Engineer: The target is an HPt domain-containing protein from unclassified Candidatus Dadabacteria, possibly just one domain of it: MPEKRYTKEVVYVDPDFMDLIPFFLESRHNDILNIRECIKRVDLKEAQRLGHGMKGAGGGYGFQEISRIGKGIEEAAKAGNTALIEEALGMLDEYLSVVEVVPGKSEMLD

The starting design is a nanobody: QVQLVESGGGLVQAGGSLRLSCAASRRTDGVYYMAWFRQAPGKEREFVAKIWWGGSTTTYGDSVKGRFTISRDKGKNTVYLQMDSLKPEDTAVYYCAARGTVGLSTSPERYDYWGQGTQVTVSS

In silico complex, binder last:
Amino acid sequence: MPEKRYTKEVVYVDPDFMDLIPFFLESRHNDILNIRECIKRVDLKEAQRLGHGMKGAGGGYGFQEISRIGKGIEEAAKAGNTALIEEALGMLDEYLSVVEVVPGKSEMLD
Amino acid sequence: QVQLVESGGGLVQAGGSLRLSCAASRRTDGVYYMAWFRQAPGKEREFVAKIWWGGSTTTYGDSVKGRFTISRDKGKNTVYLQMDSLKPEDTAVYYCAARGTVGLSTSPERYDYWGQGTQVTVSS
């Protein structure tokens, strides 16, 4: 079995944005499903578009690793390399399974 | 700190229904998810369902999807688990839990607050 690529990932976000994070993370999980369908249908143009969107959404929410994975998907789709797309989806799945998002160092939890 | 008290457990025939409640006795300001876990004798605690405390987003374990429904009444600081089409393998102590972090993980160690549990027994 491949070694886990991520063990513990914590992302701090502004407390005002915490309400958006569950939907944001679920949307990334849905991206995995949608991109796998794109590969199955050999619709790599749509896979490229979804990777591009993921890159932007990751950057916009401050999830540097999601943005990096999205860029990798976009580039692999552009190159027609489905093996690299699948690898990137595995990285995303693993990252999403371990990432924990907390409000900044706000006293909200006190 | 939040305190959680489950109720509504009991004995029910297979195919029947049961509704669990979990009341939070204090403010839930730092709570992002409320969830149900269950533990059968000799088994590890299993994720059942979670709900985003600020809204309606829900997630279910595969073994209960389509049969169980989690919901909440934020005005009463209460979360519910409606259990339909019950099977003997649903027999367990059901625990209410709350967590102050956000993530997709359903692992019990991600949850900060736990109730004492309520027994559900489903007879054949």

How does it sit?

Analyst: The structures and every verdict on binding here come from computation, not experiment. Numbering runs sequentially along each chain, with no antibody scheme.

The binder's Tyr32 in CDR1 rests against the target's Met18 and Pro103, and Trp52 in CDR2 covers Met18, Asp19 and Pro22. In CDR3, Val102 and Leu104 lie against a helical surface, while Arg99, Thr101 and Arg110 engage the target's Glu100 on a neighbouring strand.

Engineer: The first trial changes the binder's Tyr32 to Trp, at that contact with Met18 and Pro103. What happens?

Analyst: It ranks worse, and no reliable pose emerges. The larger ring may not fit there. The starting design remains the template, the best so far, on which each trial builds.

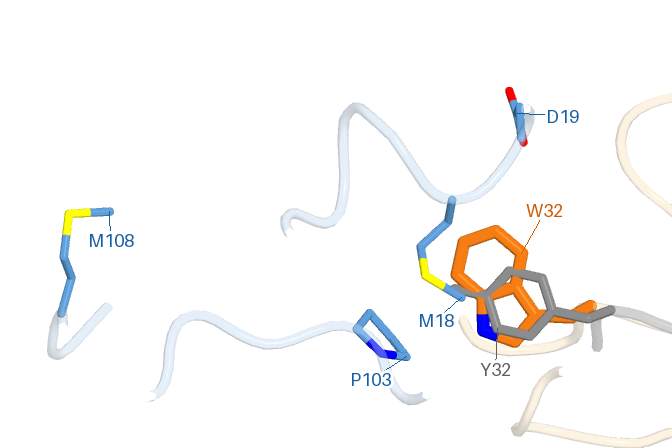
Tyr32 to Trp near the target's Met18, Asp19 and Pro103, with the old side chain gray, the new one orange and target residues blue. These views use one predicted model apiece and draw its polar contacts as dashes; the description keeps to bonds found in a majority of the models.

Engineer: And Trp52 to Tyr, where the ring covers Met18, Asp19 and Pro22?

Analyst: That is predicted to improve binding and joins the template. Tyrosine gives up Met18 but still lies against Asp19 and Pro22, and now hydrogen-bonds to Asp19. The binder's Thr101 also settles against Glu100. A ring carrying a hydroxyl probably suits this mix of proline and carboxylate.

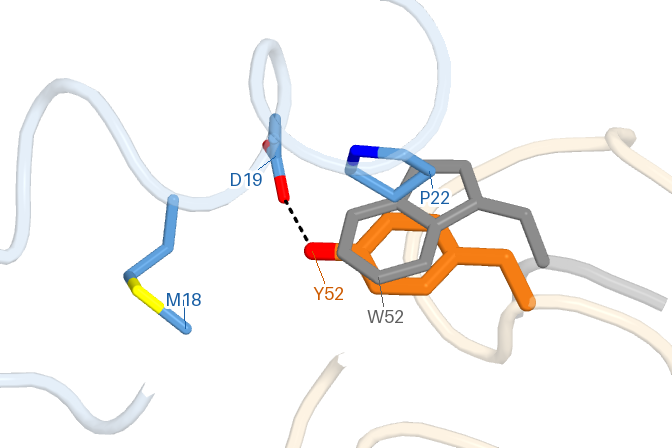
Trp52 to Tyr beside the target's Met18, Asp19 and Pro22.

Engineer: What about Tyr33 to His with Leu104 to Val? Tyr33 grazes Pro22, and Leu104 contacts the target's Leu25, Glu26 and Leu96.

Analyst: The pair scores far below the template, with no dependable pose. Valine may be too short to span that patch, but the histidine could also be responsible.

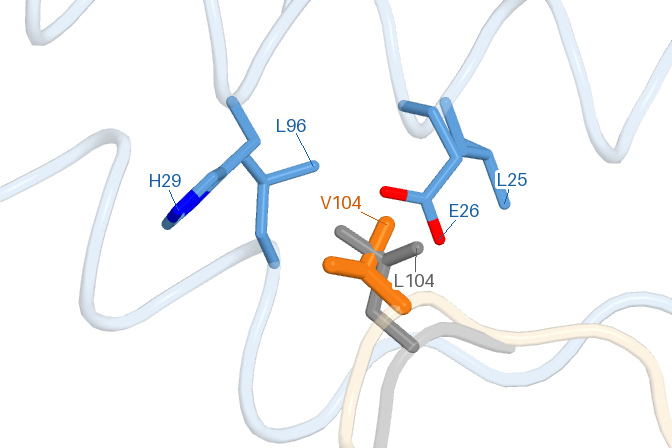
Leu104 to Val near the target's Leu25, Glu26, His29 and Leu96.

Engineer: Take Tyr52 to Trp with Val102 to Ala. Tyr52 holds Asp19 and Pro22. Val102 nestles against Met18, Ile21 and Pro22, its backbone hydrogen-bonded to that of the target's Val101.

Analyst: This ranks far worse, and its placement is uncertain. The variant is simply the starting design with Ala102, so the lost pose points to alanine, which likely underfills the hydrophobic patch.

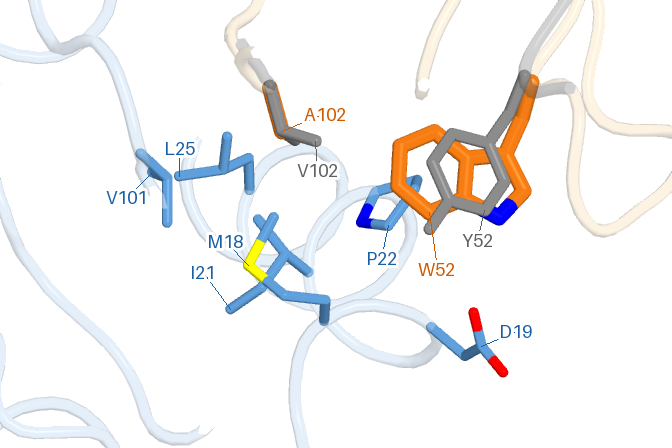
Val102 to Ala and Tyr52 to Trp, with the target's Met18, Asp19, Ile21 and Pro22.

Engineer: How do Ser105 to Asp and Arg110 to Ser fare? Ser105 brushes Ser97 and Glu100. Arg110 lies against Glu100, forms a salt bridge with it and hydrogen-bonds to the backbone of Val98.

Analyst: They are expected to reduce affinity. Asp105 only skims Ser97, and Ser110 has no lasting contact. The binder's Arg99 also loses its salt bridge, though Thr59 gains a hydrogen bond to Glu26. Removing a positive charge while adding a negative one near Glu100 may be the cost, but neither substitution is isolated.

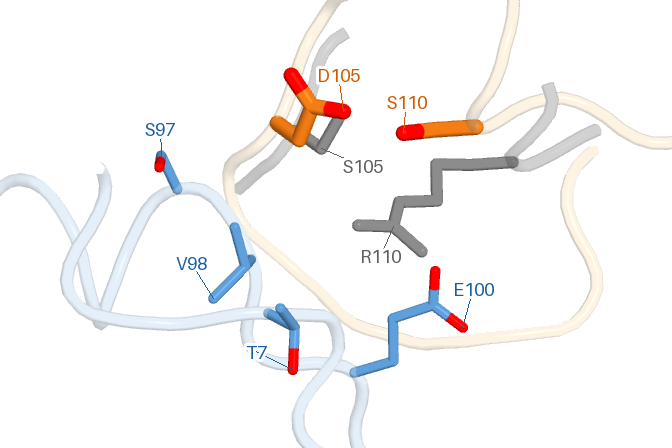
Arg110 to Ser and Ser105 to Asp near the target's Ser97, Val98 and Glu100.

Engineer: Consider Thr57 to Leu with Leu104 to Arg. Thr57, in CDR2, has no consistent contact, while Leu104 rests on Leu25, Glu26 and Leu96.

Analyst: Together they are predicted to stabilize the complex, and both enter the template. Leu57 reaches Pro22, Phe23 and Glu26. Arg104 leaves Leu96 but lies along Leu25, Glu26 and His29, with a salt bridge to Glu26 and a hydrogen bond to His29. The binder's Tyr33 closes onto Pro22, while Thr101 loses its packing. Added hydrophobic cover and charge pairing could both contribute.

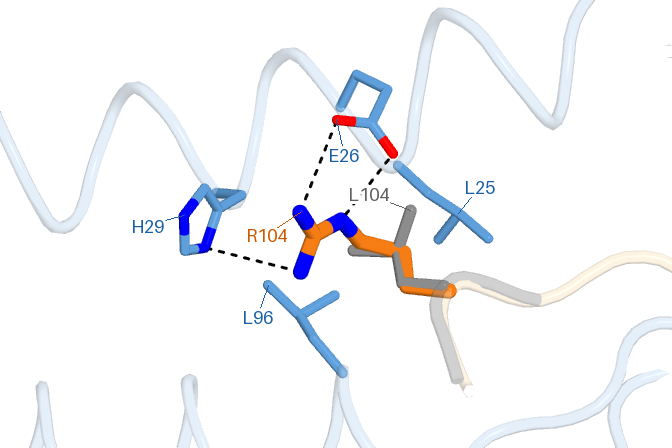
Leu104 to Arg with the target's Leu25, Glu26, His29 and Leu96.

Engineer: What does Val102 to Leu do against Met18, Ile21 and Pro22?

Analyst: It scores far below the template. Leucine keeps those neighbours and the backbone bond, but Tyr33 loses Pro22 and Arg104 loses its hydrogen bond to His29. The different shape may nudge the binder out of position.

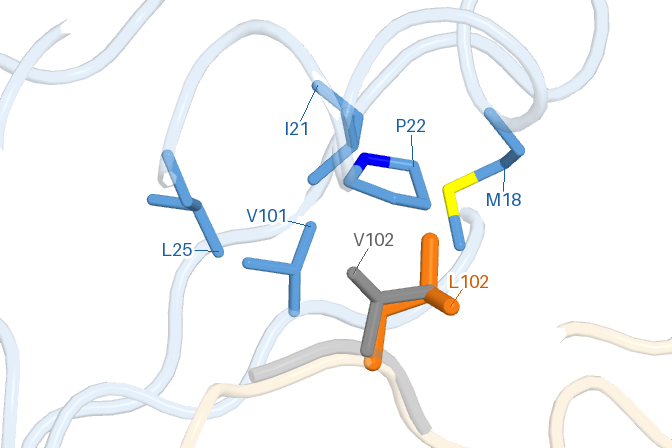
Val102 to Leu among the target's Met18, Ile21, Pro22 and Val101.

Engineer: Now Gly30 to Phe with Arg104 to Asn. Gly30, in CDR1, makes no regular contact, and Arg104 engages Leu25, Glu26 and His29.

Analyst: The variant ranks far worse and has no trustworthy pose. Asparagine lacks the reach and charge to bridge to Glu26, though replacing glycine could also disturb CDR1.

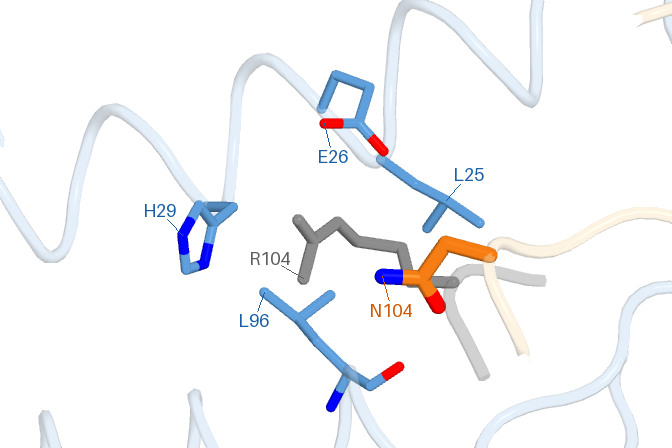
Arg104 to Asn, overlaid on the template's pose, near the target's Leu25, Glu26 and His29.

Engineer: And Gly103 to Ala with Ser105 to Pro? Gly103 lightly touches the target's Leu25, Val99 and Glu100, and Ser105 brushes Ser97 and Glu100.

Analyst: These are predicted to impair binding severely, leaving the pose unresolved. Both restrict the backbone, so either might distort the loop that presents Val102 and Arg104.

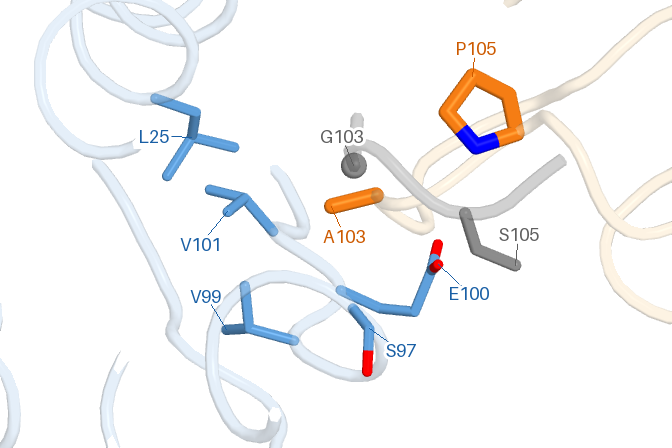
Gly103 to Ala and Ser105 to Pro, overlaid on the template's pose, near the target's Leu25, Ser97, Val99 and Glu100.

Engineer: What comes of Gly30 to Tyr with Arg110 to Glu? Gly30 has no steady partner, while Arg110 holds Glu100 and the Val98 backbone.

Analyst: They score far below the template, without a credible pose. Glutamate would plausibly repel Glu100, but the ring at position 30 is an alternative explanation.

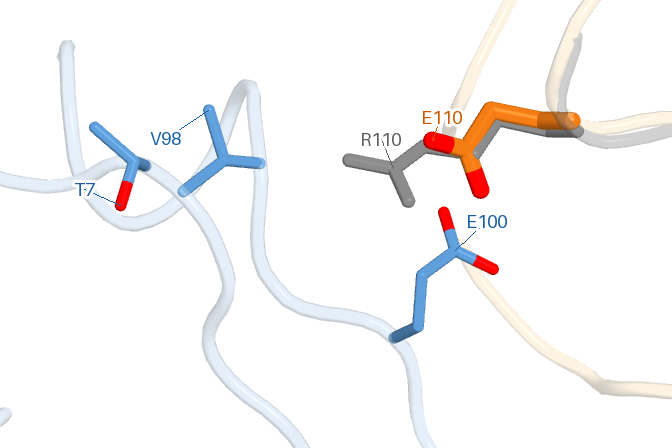
Arg110 to Glu, overlaid on the template's pose, beside the target's Thr7, Val98 and Glu100.

Engineer: Take Leu57 to Tyr with Val102 to Ala. Leu57 covers Pro22, Phe23 and Glu26, and Val102 meets Met18, Ile21 and Pro22.

Analyst: A large drop in affinity is expected. Tyr57 loses Glu26, and Ala102 retains only Ile21 and the backbone bond. Tyr52 slips off Pro22, Arg104 loses its His29 hydrogen bond, and Tyr32 trades Pro103 for a hydrogen bond to the Met18 backbone. That fits alanine underfilling the patch, though Tyr57 may contribute.

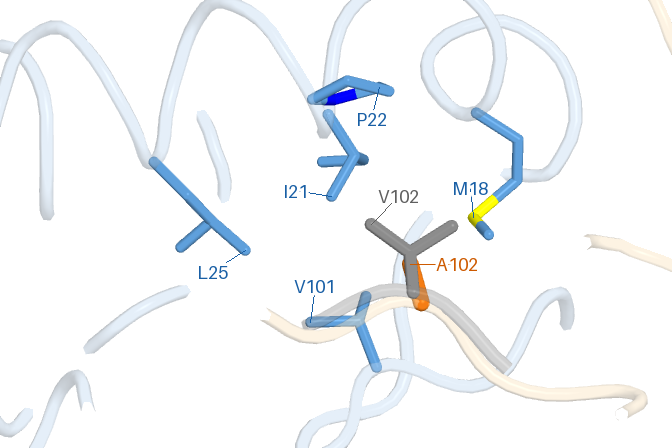
Val102 to Ala with the target's Met18, Ile21, Pro22 and Val101.

Engineer: What about Arg27 to Tyr, at a CDR1 position with no lasting target contact?

Analyst: It ranks about the same, so the template is unchanged. Tyrosine finds no steady partner either, which probably explains the indifference.

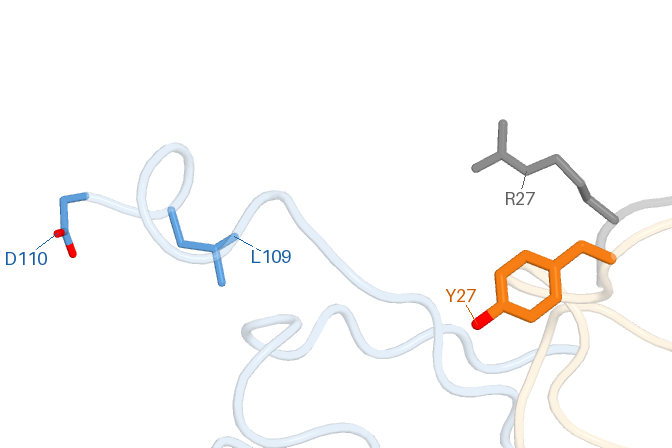
Arg27 to Tyr with the target's Leu109 and Asp110.

Engineer: And Val102 to Thr, in the patch formed by Met18, Ile21 and Pro22?

Analyst: That is predicted to destabilize the complex. Threonine keeps the backbone bond and contacts Met18, Ile21 and the target's Val101, but loses Pro22. The Tyr33 contact and Arg104's hydrogen bond to His29 also go. Its shape resembles valine's, so the hydroxyl likely suits these nonpolar surroundings poorly.

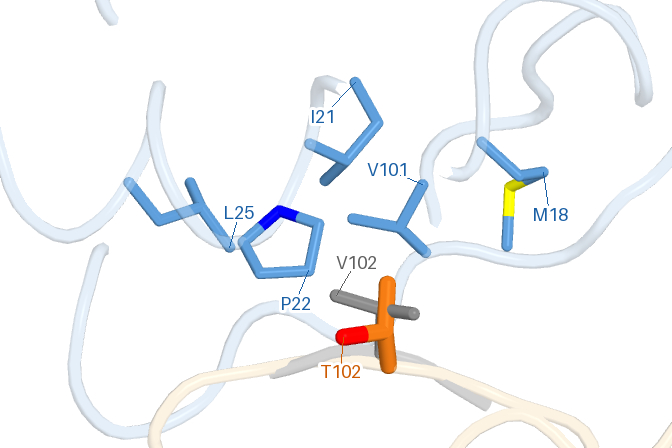
Val102 to Thr among the target's Met18, Ile21, Pro22 and Val101.

Engineer: How does Val102 to Met do against those same residues?

Analyst: It scores below the template. Methionine preserves valine's contacts and adds packing against the target's Val101, yet Tyr33 again loses Pro22 and Arg104 its hydrogen bond. The site seems to need a compact shape as well as hydrophobicity.

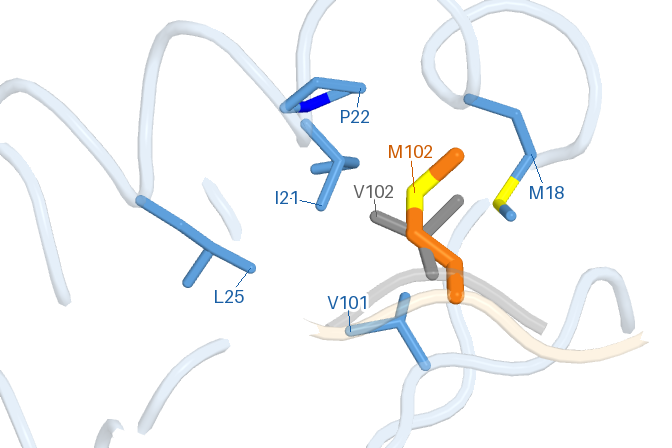
Val102 to Met among the target's Met18, Ile21, Pro22 and Val101.

Engineer: Consider Tyr33 to Phe with Arg104 to Phe. Tyr33 rests on Pro22, and Arg104 engages Leu25, Glu26 and His29.

Analyst: The pair ranks far worse, with no convincing pose. Phenylalanine cannot form the Glu26 salt bridge, but the earlier Leu104 held a pose without it, so ring bulk or Tyr33's missing hydroxyl may also matter.

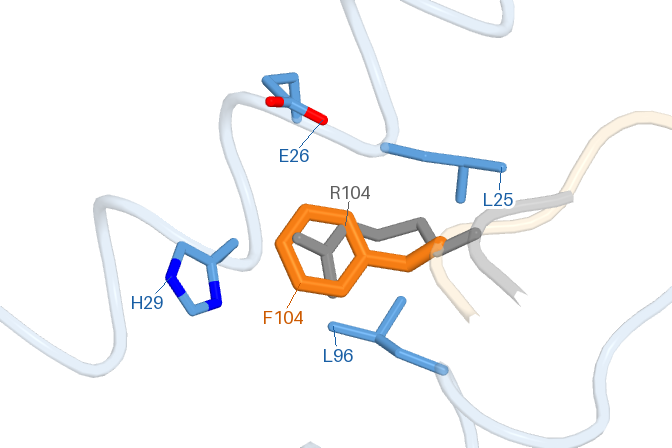
Arg104 to Phe near the target's Leu25, Glu26, His29 and Leu96.

Engineer: What does Arg104 to Glu do alone, where arginine pairs with Glu26 and contacts Leu25 and His29?

Analyst: It is predicted to impair binding greatly, and no pose is dependable. Here position 104 is isolated, and the likely cause is that attraction to Glu26 becomes repulsion.

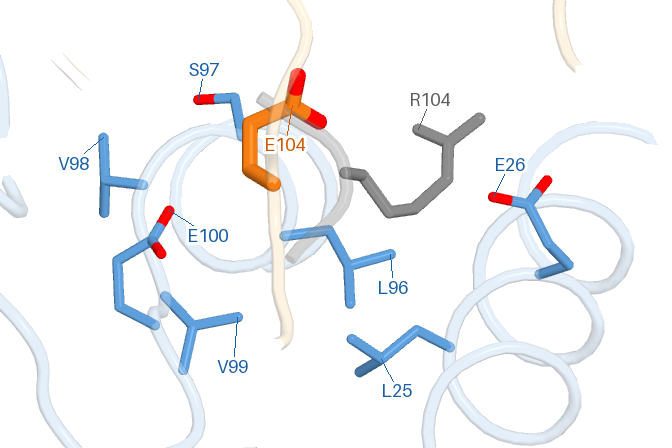
Arg104 to Glu, overlaid on the template's pose, near the target's Leu25, Glu26, Leu96 and Glu100.

Engineer: And Arg26 to Ser with Arg110 to Ser? The binder's Arg26, in CDR1, has no regular contact, while Arg110 holds Glu100 and the Val98 backbone.

Analyst: They score about level with the template and are not kept. Ser26 stays free, and Ser110 merely grazes Glu100. Arg99 and Thr101 lose their bonds to Glu100, and Tyr33 leaves Pro22, though Thr101 regains the target's Val102. The contacts don't explain why this costs so little, but Arg110 appears dispensable in this setting.

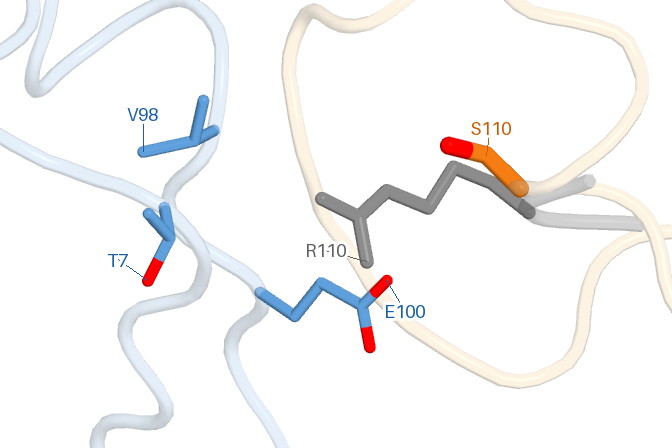
Arg110 to Ser beside the target's Thr7, Val98 and Glu100.

Engineer: What about Arg99 to Lys with Tyr113 to Arg, both in CDR3? Arg99 forms a salt bridge with Glu100, and Tyr113 has no steady contact.

Analyst: These are expected to enhance affinity, and both join the template. Lys99 maintains the bridge, while Arg113 finds no lasting partner. Thr101 regains the target's Val102, and Tyr33 loses Pro22. Extra positive charge might suit this acidic surface, but the contacts give no clear reason, and neither substitution can take sole credit.

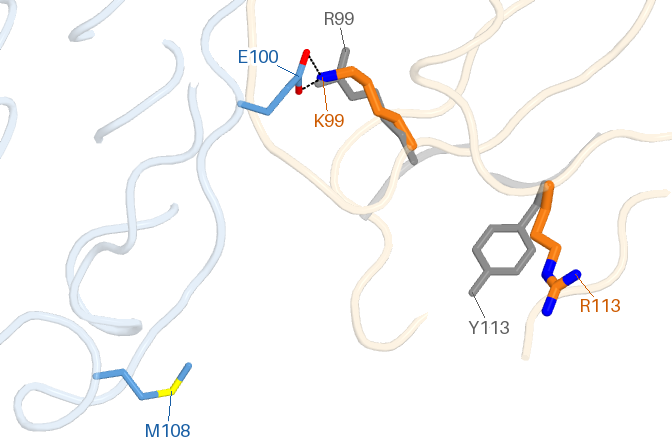
Arg99 to Lys and Tyr113 to Arg with the target's Glu100 and Met108.

Engineer: And the binder's Gly100 to Arg, at a CDR3 position with no consistent contact?

Analyst: Predicted binding is essentially unchanged, so glycine stays. Arginine gains no partner, suggesting that added charge does not help everywhere.

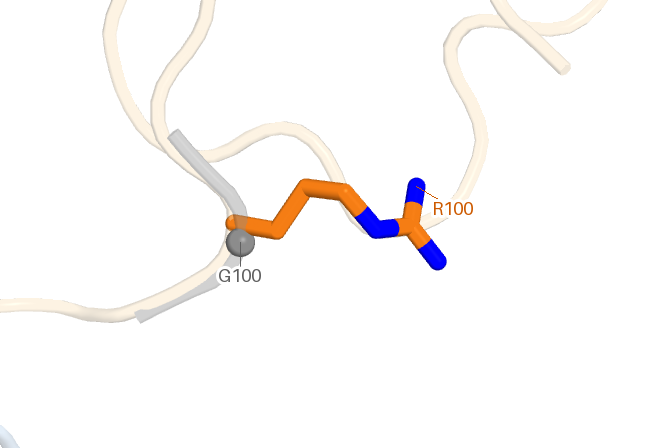
Gly100 to Arg, with no target residue near enough to draw.

Engineer: Which design comes out best overall?

Analyst: The one carrying Trp52 to Tyr, Thr57 to Leu, Arg99 to Lys, Leu104 to Arg and Tyr113 to Arg. It ranks far better than the start, and its interface is predicted with confidence.

Its sequence is: QVQLVESGGGLVQAGGSLRLSCAASRRTDGVYYMAWFRQAPGKEREFVAKIYWGGSLTTYGDSVKGRFTISRDKGKNTVYLQMDSLKPEDTAVYYCAAKGTVGRSTSPERYDRWGQGTQVTVSS

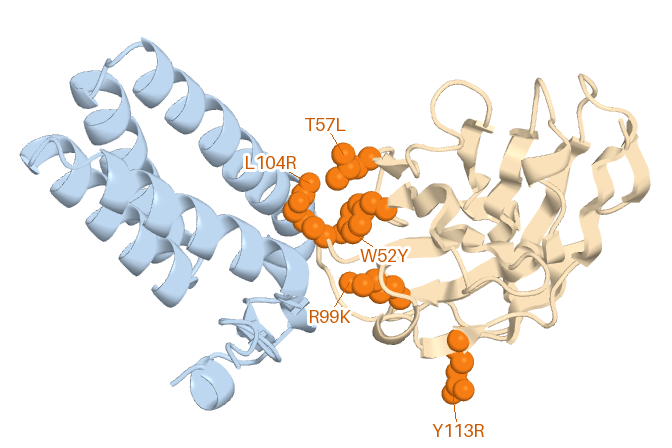
The whole final complex, with the target pale blue, the binder pale orange and side chains that differ from the start as orange spheres.

Engineer: So what does this target want from a binder?

Analyst: The predictions favor a compact hydrophobic valine at binder position 102, against Met18, Ile21 and Pro22, with its backbone bonded to the target's Val101. Around it they favor Tyr32 on Met18 and Pro103, Tyr52 hydrogen-bonding to Asp19, and the combination of Leu57 over Pro22 and Phe23 with a long, positive Arg104 reaching Glu26. The target's Glu100 is met by Lys99, Thr101 and Arg110, although Arg110 seems less essential.

They disfavor smaller, longer or polar residues at 102, tryptophan at 32 and negative charge at 104. Evidence from paired substitutions also cautions against acids near Glu100, stiffening the loop at 103 and 105, rings at 30 and replacing Tyr33.